A serine at the start of a helix is the landmark of this site on a bacterial anti-sigma factor antagonist: both chains of the starting antibody Fv hydrogen-bond to it. Beside it lies a hydrophobic surface rimmed with charged residues.

Target: MFQEFSVVDNEVQVTLTGSIYVEEATAIRAKLIEYIDQGFRRFVITMQNVDYIDSSGLGVLVAVQKRAVQNGGGVAIKGIQGIVKELFELTRLNKVFEIL

Starting Fv: VH: QVQLVQSGAEVKKPGSSVKVSCKASGGTKRLLEVSWVRQAPGQGLEWMGWINTYSGRTNYAQKFQGRVIITADESSNTAYMELNSLKSEDTAVYYCAKLEIILDEEELDLIFGLGGIWGQGTMVTVSS VL: DIVLTQTPLSLPVSLGDQASISCRSSQSLVDEDGNTLLHWYLQKPGQSPKLLIYKASNRYSGVPDRFSGSGSGTDFTLKISRVEAEDLGVYFCSQSLEYSRHTFGAGTKLELK

Predicted starting complex, target first:
Amino acid sequence: MFQEFSVVDNEVQVTLTGSIYVEEATAIRAKLIEYIDQGFRRFVITMQNVDYIDSSGLGVLVAVQKRAVQNGGGVAIKGIQGIVKELFELTRLNKVFEIL
Amino acid sequence: QVQLVQSGAEVKKPGSSVKVSCKASGGTKRLLEVSWVRQAPGQGLEWMGWINTYSGRTNYAQKFQGRVIITADESSNTAYMELNSLKSEDTAVYYCAKLEIILDEEELDLIFGLGGIWGQGTMVTVSS
Amino acid sequence: DIVLTQTPLSLPVSLGDQASISCRSSQSLVDEDGNTLLHWYLQKPGQSPKLLIYKASNRYSGVPDRFSGSGSGTDFTLKISRVEAEDLGVYFCSQSLEYSRHTFGAGTKLELK
């Protein structure tokens, strides 16, 4: 699992690669909450190279979206495909996030 | 609509093992995350364990740790539960249940539970 | 494992009665975000459980307003203000606090006197 974080124009840019299970989801949550606590509220999460995400990972994305929206921002998801796209559609998460 | 179809009833001797199958059918639904739950005659529901059918990762209830093996074949959309060293107390109906993921759009909450899609149950009787 | 203890195990009623079912958890069901992850299900004979109440007090879509849930932390109650015939069956509380380790109460059978 690979995670890369950067900031461009007060927007947190996140690139995730590989599969997201509970261990990865926990680490991603911890890092994104750090940015939220620093006052960031706009996030773009690139998932083009994410092969799988389990329900714990989906829960983390929604929790971060909730916090970002509360601060007047939001989370955009970029590049979902394959089974990850199916999971977003089945759970209606494609209606929750801005999909790029 | 996806359905979960389980293997048929079994009668087993104490000390033996049983392996119950659970296959998703109808539509192109993937199993994804599945739990096994049993119900002894006249008793409530008892959660046994869970599997992510994509990765093969498992978690087991403490009571069953060391006796239960949950596996999956993603290509056939089938999960399996094997219970070893059977005792008479293991006489029960065994269910598979697909994880239900519920989105609360107003509160932006994602809720996980068991209650949407269950197999028909497999009666396992353990007697000498 | 988180243990959920329901009382009573059997609740005989007449139609139109109020009914009250208790669920007690061995530990707090409040997550890091302040959500209380206790849910209520009804299982009718020959059917899978159906969600009634999520997060202790929220009615699921299509659930009549005669169903209400309350409680937080470790003590929870499901109430039915006027029992109807379609409400008969077994009620379960369930927790989702621990990812991949869901547990149930033993159930409460709501049945006619």
């Amino acid at each position: 699992m690979f995670q890369e974080f950067s900031v461009v124009d007060n927007e947190v840019q996140v690139t995730l690669t590989g599969s997201i299970y509970v261990e990865e989801a926990t680490a991603i949550r911890a890092k994104l909450i750090e940015y939220i606590d620093q006052g960031f509220r706009r996030f773009v999460i690139t998932m083009q190279n994410v092969d799988y995400i389990d329900s714990s990972g989906l829960g983390v994305l929604v929790a971060v979206q909730k916090r970002a929206v509360q601060n007047g921002g939001g989370v955009a998801i970029k590049g979902i495909q394959g089974i990850v796209k199916e999971l977003f559609e089945l759970t209606r998460l494609n209606k929750v996030f801005e999909i790029l | 609509q996806v359905q979960l179809v389980q293997s048929g009833a079994e009668v087993k001797k104490p000390g033996s093992s049983v392996k119950v199958s659970c296959k998703a059918s109808g539509g192109t639904k993937r199993l994804l995350e599945v739990s096994w739950v049993r119900q002894a005659p006249g008793q409530g529901l008892e959660w046994m364990g869970w599997i992510n059918t994509y990765s093969g990762r498992t978690n087991y209830a403490q009571k069953f740790q060391g006796r239960v093996i949950i596996t999956a074949d993603e290509s056939s959309n089938t999960a399996y539960m094997e219970l070893n060293s059977l005792k008479s107390e293991d006489t029960a109906v065994y269910y598979c249940a697909k994880l239900e993921i519920i989105l609360d759009e107003e509160e932006l909450d994602l809720i996980f539970g068991l209650g949407g899609i269950w197999g028909q149950g497999t009666m396992v009787t353990v007697s000498s | 494992d988180i243990v959920l203890t329901q009382t009573p195990l059997s609740l005989p009623v007449s139609l139109g009665d109020q009914a009250s079912i208790s669920c007690r958890s061995s530990q707090s069901l409040v997550d890091e975000d302040g959500n209380t992850l206790l849910h209520w299900y009804l299982q009718k004979p020959g059917q899978s459980p159906k969600l009634l109440i999520y997060k202790a007090s929220n009615r699921y879509s299509g659930v009549p307003d005669r169903f209400s849930g309350s409680g937080s932390g470790t003590d929870f109650t499901l109430k039915i203000s006027r029992v109807e015939a379609e409400d008969l069956g077994v009620y379960f509380c369930s927790q989702s606090l621990e990812y991949s380790r869901h547990t149930f109460g033993a159930g409460t059978k709501l049945e006619l006197k």

All structures and binding outcomes here are predictions, with no laboratory measurement behind them. Numbering runs sequentially along each chain, not by an antibody scheme. Each trial modifies the best design so far, called the template, and is compared with it.

Trial 1 pairs heavy-chain L99T with light-chain Y99N. The leucine only grazes that serine, target Ser55, while the tyrosine rests on target Val22, Ser55 and Ser56 and hydrogen-bonds to Asp54 and Ser55. Computed binding goes down. Threonine makes no steady contact and asparagine just brushes Val22 and Ser56, so losing the ring is the likelier cause.

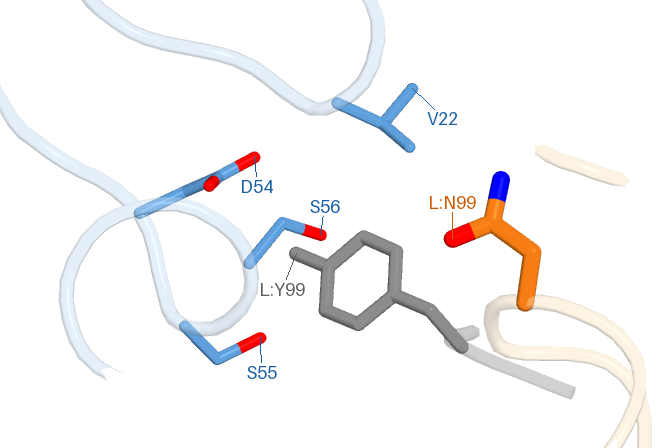
Light-chain Y99N beside target Val22, Asp54, Ser55 and Ser56, with the old side chain gray, the new one orange and the target blue. These views use one predicted model apiece and draw its polar contacts as dashes; the discussion ignores those that don't recur across predictions.

Trial 2 combines heavy-chain N52G with light-chain D33N and Y99H. The asparagine packs against and hydrogen-bonds to target Tyr52, the aspartate salt-bridges target Arg29, and the tyrosine covers the serine patch. The set is expected to reduce affinity. Glycine loses contact, the bridge becomes a hydrogen bond, and histidine retains only target Ser55 and Ser56. Several small losses may add up.

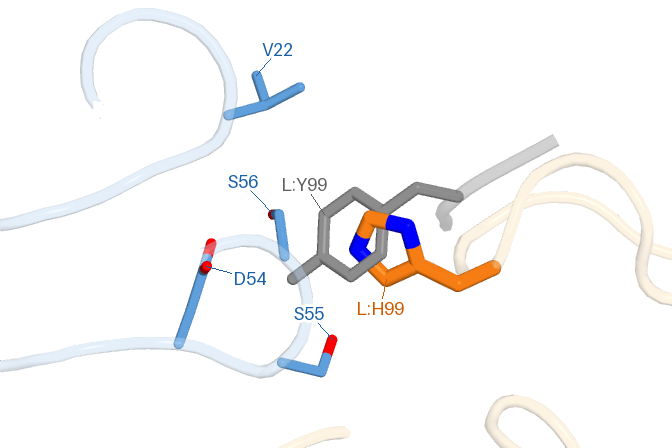
Light-chain Y99H with target Val22, Asp54, Ser55 and Ser56.

In trial 3, heavy-chain R30P and R57N replace two arginines. The first lies on target Ile83 and pairs with Glu86; the second lies on target Tyr21 and pairs with Glu23. Predicted binding falls. Both salt bridges vanish, which probably outweighs a new contact between heavy-chain Lys29 and target Leu90.

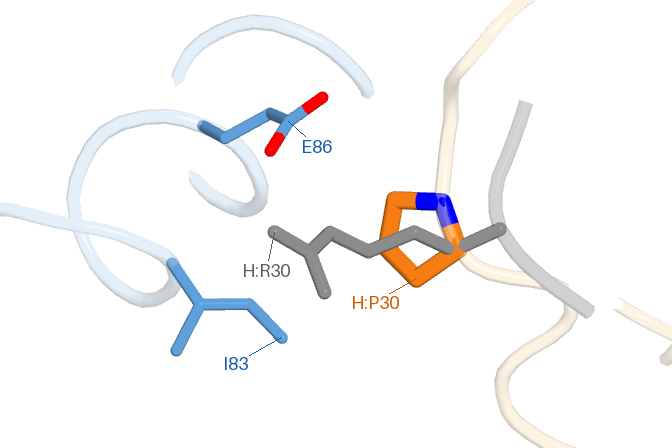
Heavy-chain R30P with target Ile83 and Glu86.

Trial 4 revisits light-chain Y99H at the serine patch, adding heavy-chain I101T and F112Q. The isoleucine touches target Thr91, and the phenylalanine target Ser55 and Gly59. Computed binding stays about level. Threonine still reaches Thr91, glutamine hydrogen-bonds to the Ser55 backbone, and histidine this time also keeps target Val22. These polar replacements seem to preserve enough contact, but the template is unchanged.

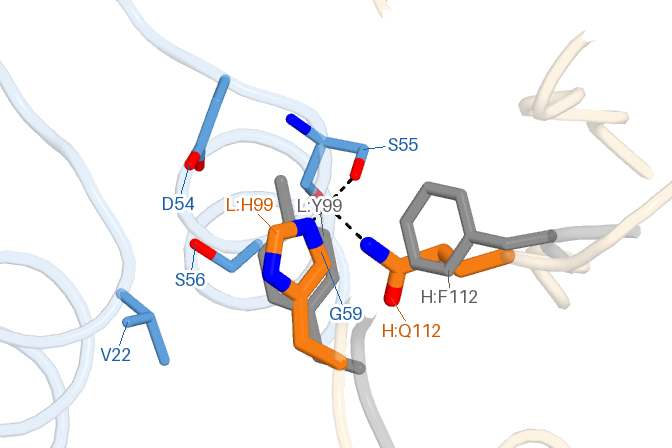
Light-chain Y99H and heavy-chain F112Q around target Val22, Ser55, Ser56 and Gly59.

Trial 5 makes heavy-chain Y54A, R57Q and L110R. On the target, the tyrosine contacts Tyr52 and Ile83, the arginine Tyr21 and Glu23, and the leucine Leu58 and Val62. A large loss of affinity is expected. Of those contacts only Tyr52 and Val62 survive. Placing a charge on a hydrophobic patch is plausibly costly, though the other two substitutions may matter as much.

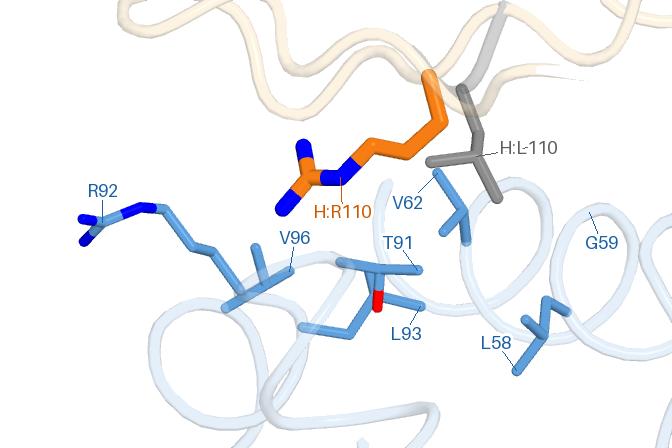
Heavy-chain L110R among target Leu58, Val62, Leu93 and Val96.

Trial 6 joins heavy-chain F112Q, over target Ser55 and Gly59, to light-chain D33K, at the bridge to target Arg29. Computed binding drops. Glutamine stays against Ser55, but lysine loses the bridge, and heavy-chain Asp109 loses its own to target Lys66. Since F112Q is tolerated in trial 4, the charge reversal is the stronger suspect.

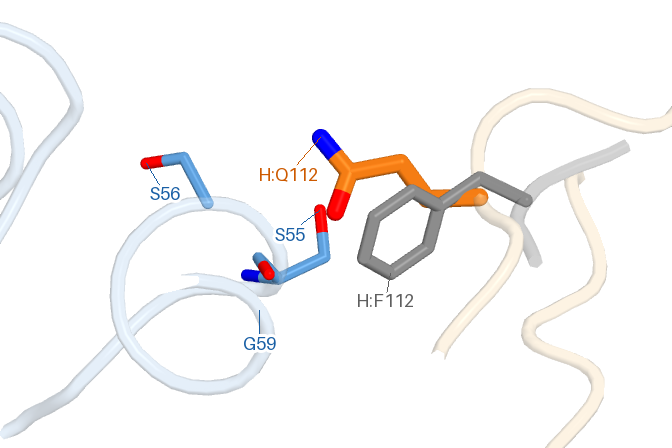
Heavy-chain F112Q with target Ser55, Ser56 and Gly59.

Trial 7 tests heavy-chain L108I and D109Y, where the leucine leans on target Lys66 and Val69 and the aspartate pairs with Lys66. Predicted affinity hardly moves, and the template stays. Isoleucine shifts to target Val62, Leu93 and Val96, while tyrosine finds no steady partner. The bridge may be dispensable, or the new packing may compensate.

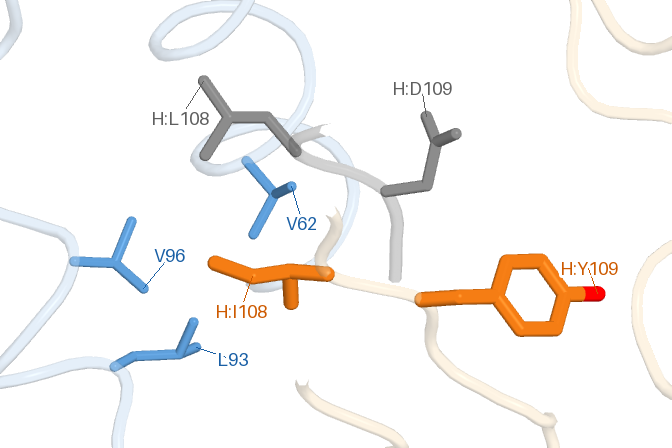
Heavy-chain L108I and D109Y near target Val62, Leu93 and Val96, with the old binder overlaid on the new pose.

Trial 8 brings together heavy-chain E33Y and F112N and light-chain E32G. The heavy-chain glutamate hydrogen-bonds to both the backbone and side chain of target Ser55, the phenylalanine covers that serine, and the light-chain glutamate pairs with target Arg29. Computed binding goes down sharply. The complex cannot be modelled reliably, so the new contacts are unknown; disrupted bonding to Ser55 is one possible explanation.

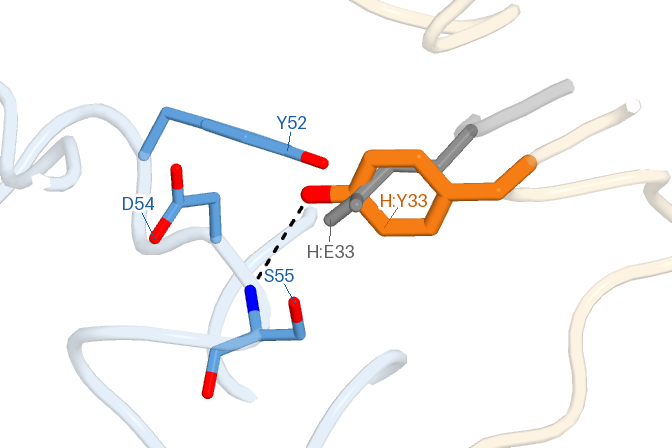
Heavy-chain E33Y with target Tyr52, Asp54 and Ser55.

Trial 9 introduces heavy-chain R30D, L108E and F112L. The original residues meet target Ile83 and Glu86, Lys66 and Val69, and Ser55 and Gly59, respectively. Together the substitutions are expected to reduce affinity. Aspartate only skims Ile83, glutamate has no lasting contact, and leucine grazes Ser55. An acid probably suits neither the neighborhood of Glu86 nor a position used for hydrophobic packing.

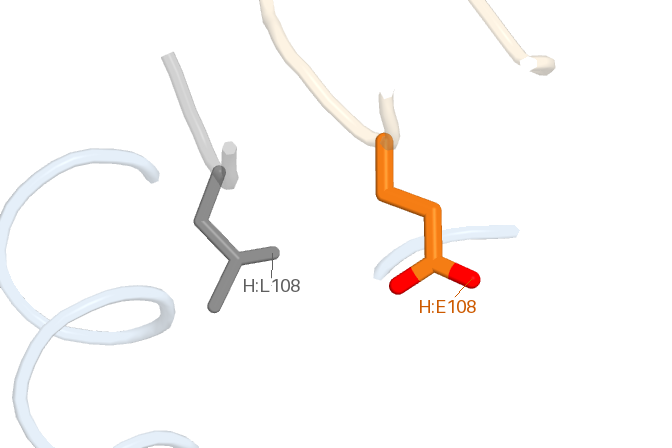
Heavy-chain L108E, with the old binder overlaid on the new pose and no target residue near enough to draw.

Trial 10 uses heavy-chain N52I, at the hydrogen bond to target Tyr52, and light-chain H102Q, where the histidine has no steady target contact. Expected affinity is essentially unchanged, so neither is kept. Isoleucine packs against target Tyr21, Tyr52 and Asp54, apparently making up for the lost bond.

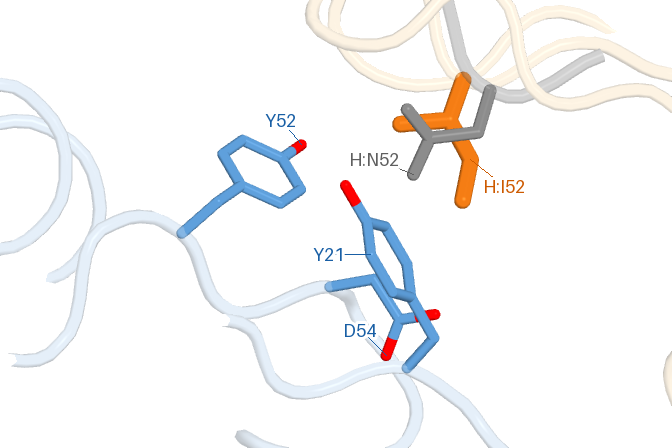
Heavy-chain N52I with target Tyr21, Tyr52 and Asp54.

Trial 11 couples heavy-chain F112L with light-chain E32L, replacing the ring over target Ser55 and Gly59 and an acid paired with target Arg29. Computed binding goes up, and both substitutions enter the template. The leucines rest against Ser55 and Arg29, respectively. No new contact explains the gain, though light-chain Asp33 may already supply the countercharge Arg29 needs.

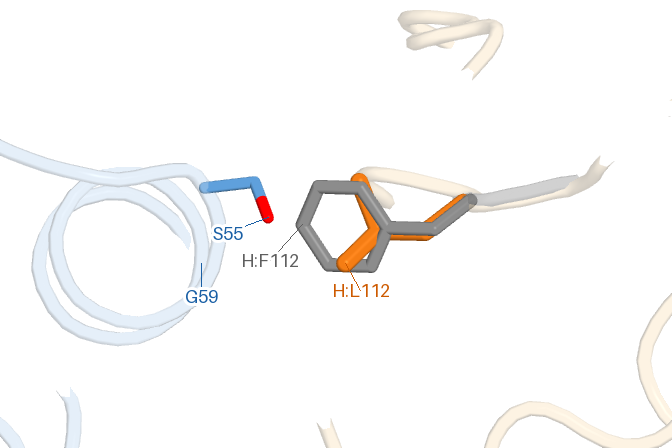
Heavy-chain F112L with target Ser55 and Gly59.

Trial 12 makes heavy-chain D104E and D109T plus light-chain D33E. The first aspartate has no steady target partner, the second bridges to target Lys66, and the third to target Arg29. This combination is expected to enhance affinity and becomes the template. Heavy-chain Glu104 remains free and Thr109 makes only glancing contact, but light-chain Glu33 bridges both target Arg29 and Arg67 and touches Ala63. Its extra methylene likely supplies useful reach, although its effect is not isolated.

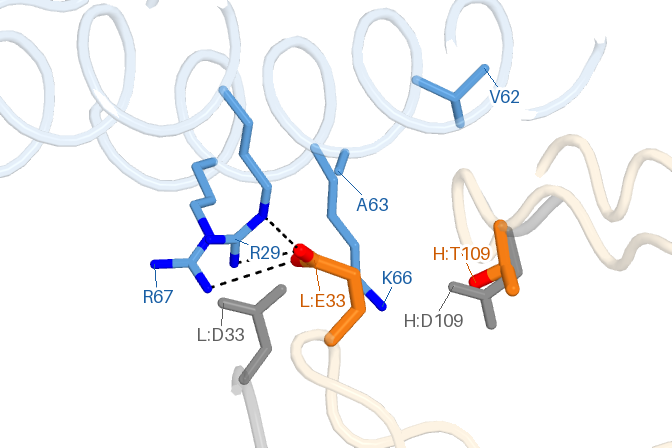
Light-chain D33E and heavy-chain D109T with target Arg29, Ala63, Lys66 and Arg67.

Trial 13 tries heavy-chain E105Y and L108M with light-chain Y99L. On the target, the glutamate pairs with Arg92, the leucine contacts Gln65, Lys66, Val69 and Val96, and the tyrosine bonds to Asp54 and touches Ser56. Predicted binding falls steeply. The new tyrosine lies on target Lys95 and Val96, methionine keeps most of the old packing, and the new leucine holds only Ser56. Losing the polar links to Arg92 and Asp54 is the likely cost.

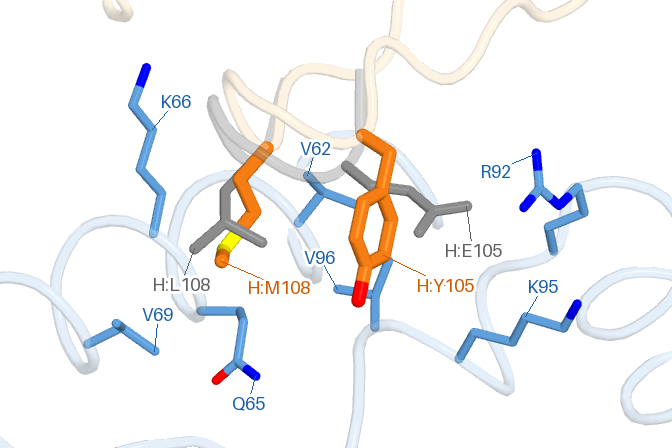
Heavy-chain L108M and E105Y with target Lys66, Val69, Arg92, Lys95 and Val96.

Trial 14 consists of heavy-chain Y54G, I101L and L103F. The old side chains touch target Tyr52 and Ile83, Ser55 and Thr91, and Arg92, Leu93 and Val96, respectively. These substitutions are expected to reduce affinity greatly. Glycine scarcely reaches Tyr52, leucine loses Ser55, and phenylalanine loses Arg92, as does heavy-chain Glu105. Removing the tyrosine ring and disturbing CDR-H3 could both contribute.

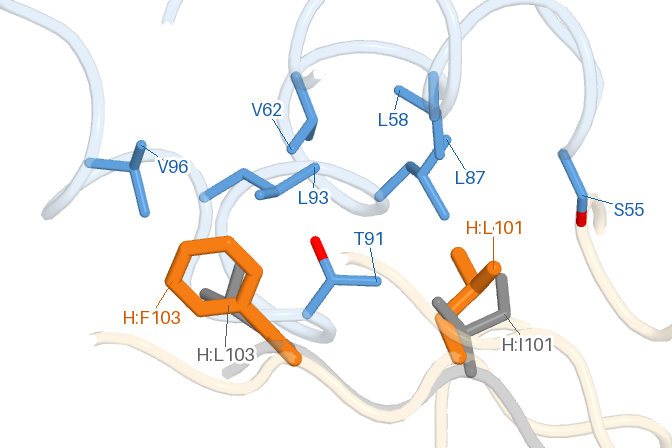
Heavy-chain L103F and I101L among target Ser55, Thr91, Leu93 and Val96.

Trial 15 combines heavy-chain G113V with light-chain N58S and H102Y, all at positions without steady target contact. Computed binding rises, and all three are kept. The new residues also stay off the target, so direct contacts do not explain the result. Small shifts elsewhere, including heavy-chain Leu110 reaching target Leu93, suggest an effect on loop positioning.

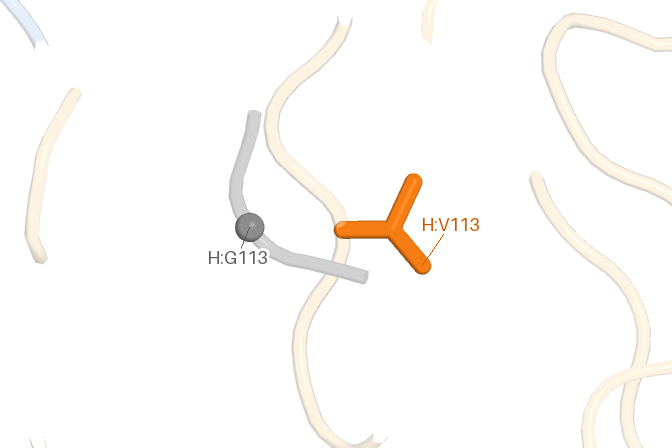
Heavy-chain G113V, with no target residue near enough to draw.

The best design carries heavy-chain D104E, D109T, F112L and G113V with light-chain E32L, D33E, N58S and H102Y. Its computed binding is far better than that of the starting Fv, and its interface is confidently modelled.

Final Fv: VH: QVQLVQSGAEVKKPGSSVKVSCKASGGTKRLLEVSWVRQAPGQGLEWMGWINTYSGRTNYAQKFQGRVIITADESSNTAYMELNSLKSEDTAVYYCAKLEIILEEEELTLILVLGGIWGQGTMVTVSS VL: DIVLTQTPLSLPVSLGDQASISCRSSQSLVDLEGNTLLHWYLQKPGQSPKLLIYKASSRYSGVPDRFSGSGSGTDFTLKISRVEAEDLGVYFCSQSLEYSRYTFGAGTKLELK

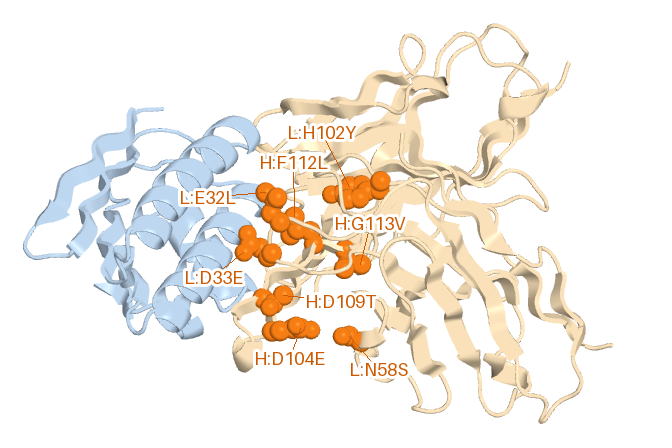
The final complex, with the target pale blue, the binder pale orange and the substituted side chains as orange spheres.

The predictions favor hydrogen-bonding partners around target Asp54 and Ser55, supplied by heavy-chain Glu33 and light-chain Tyr99. They also favor a ring at heavy-chain 54 against target Tyr52 and Ile83, and aliphatic side chains at heavy-chain 103, 108, 110 and 112 along the helices. At the rim they prefer complementary charges with reach: heavy-chain Arg30, Arg57 and Glu105 for target Glu86, Glu23 and Arg92, and light-chain Glu33 for target Arg29 and Arg67. The acids at heavy-chain 109 and light-chain 32 appear replaceable.

Because every trial changes several residues, these preferences remain inferences. On that basis, avoid charges at heavy-chain 108 and 110, reversed charges at the rim, and small or nonaromatic replacements for heavy-chain Tyr54 and light-chain Tyr99.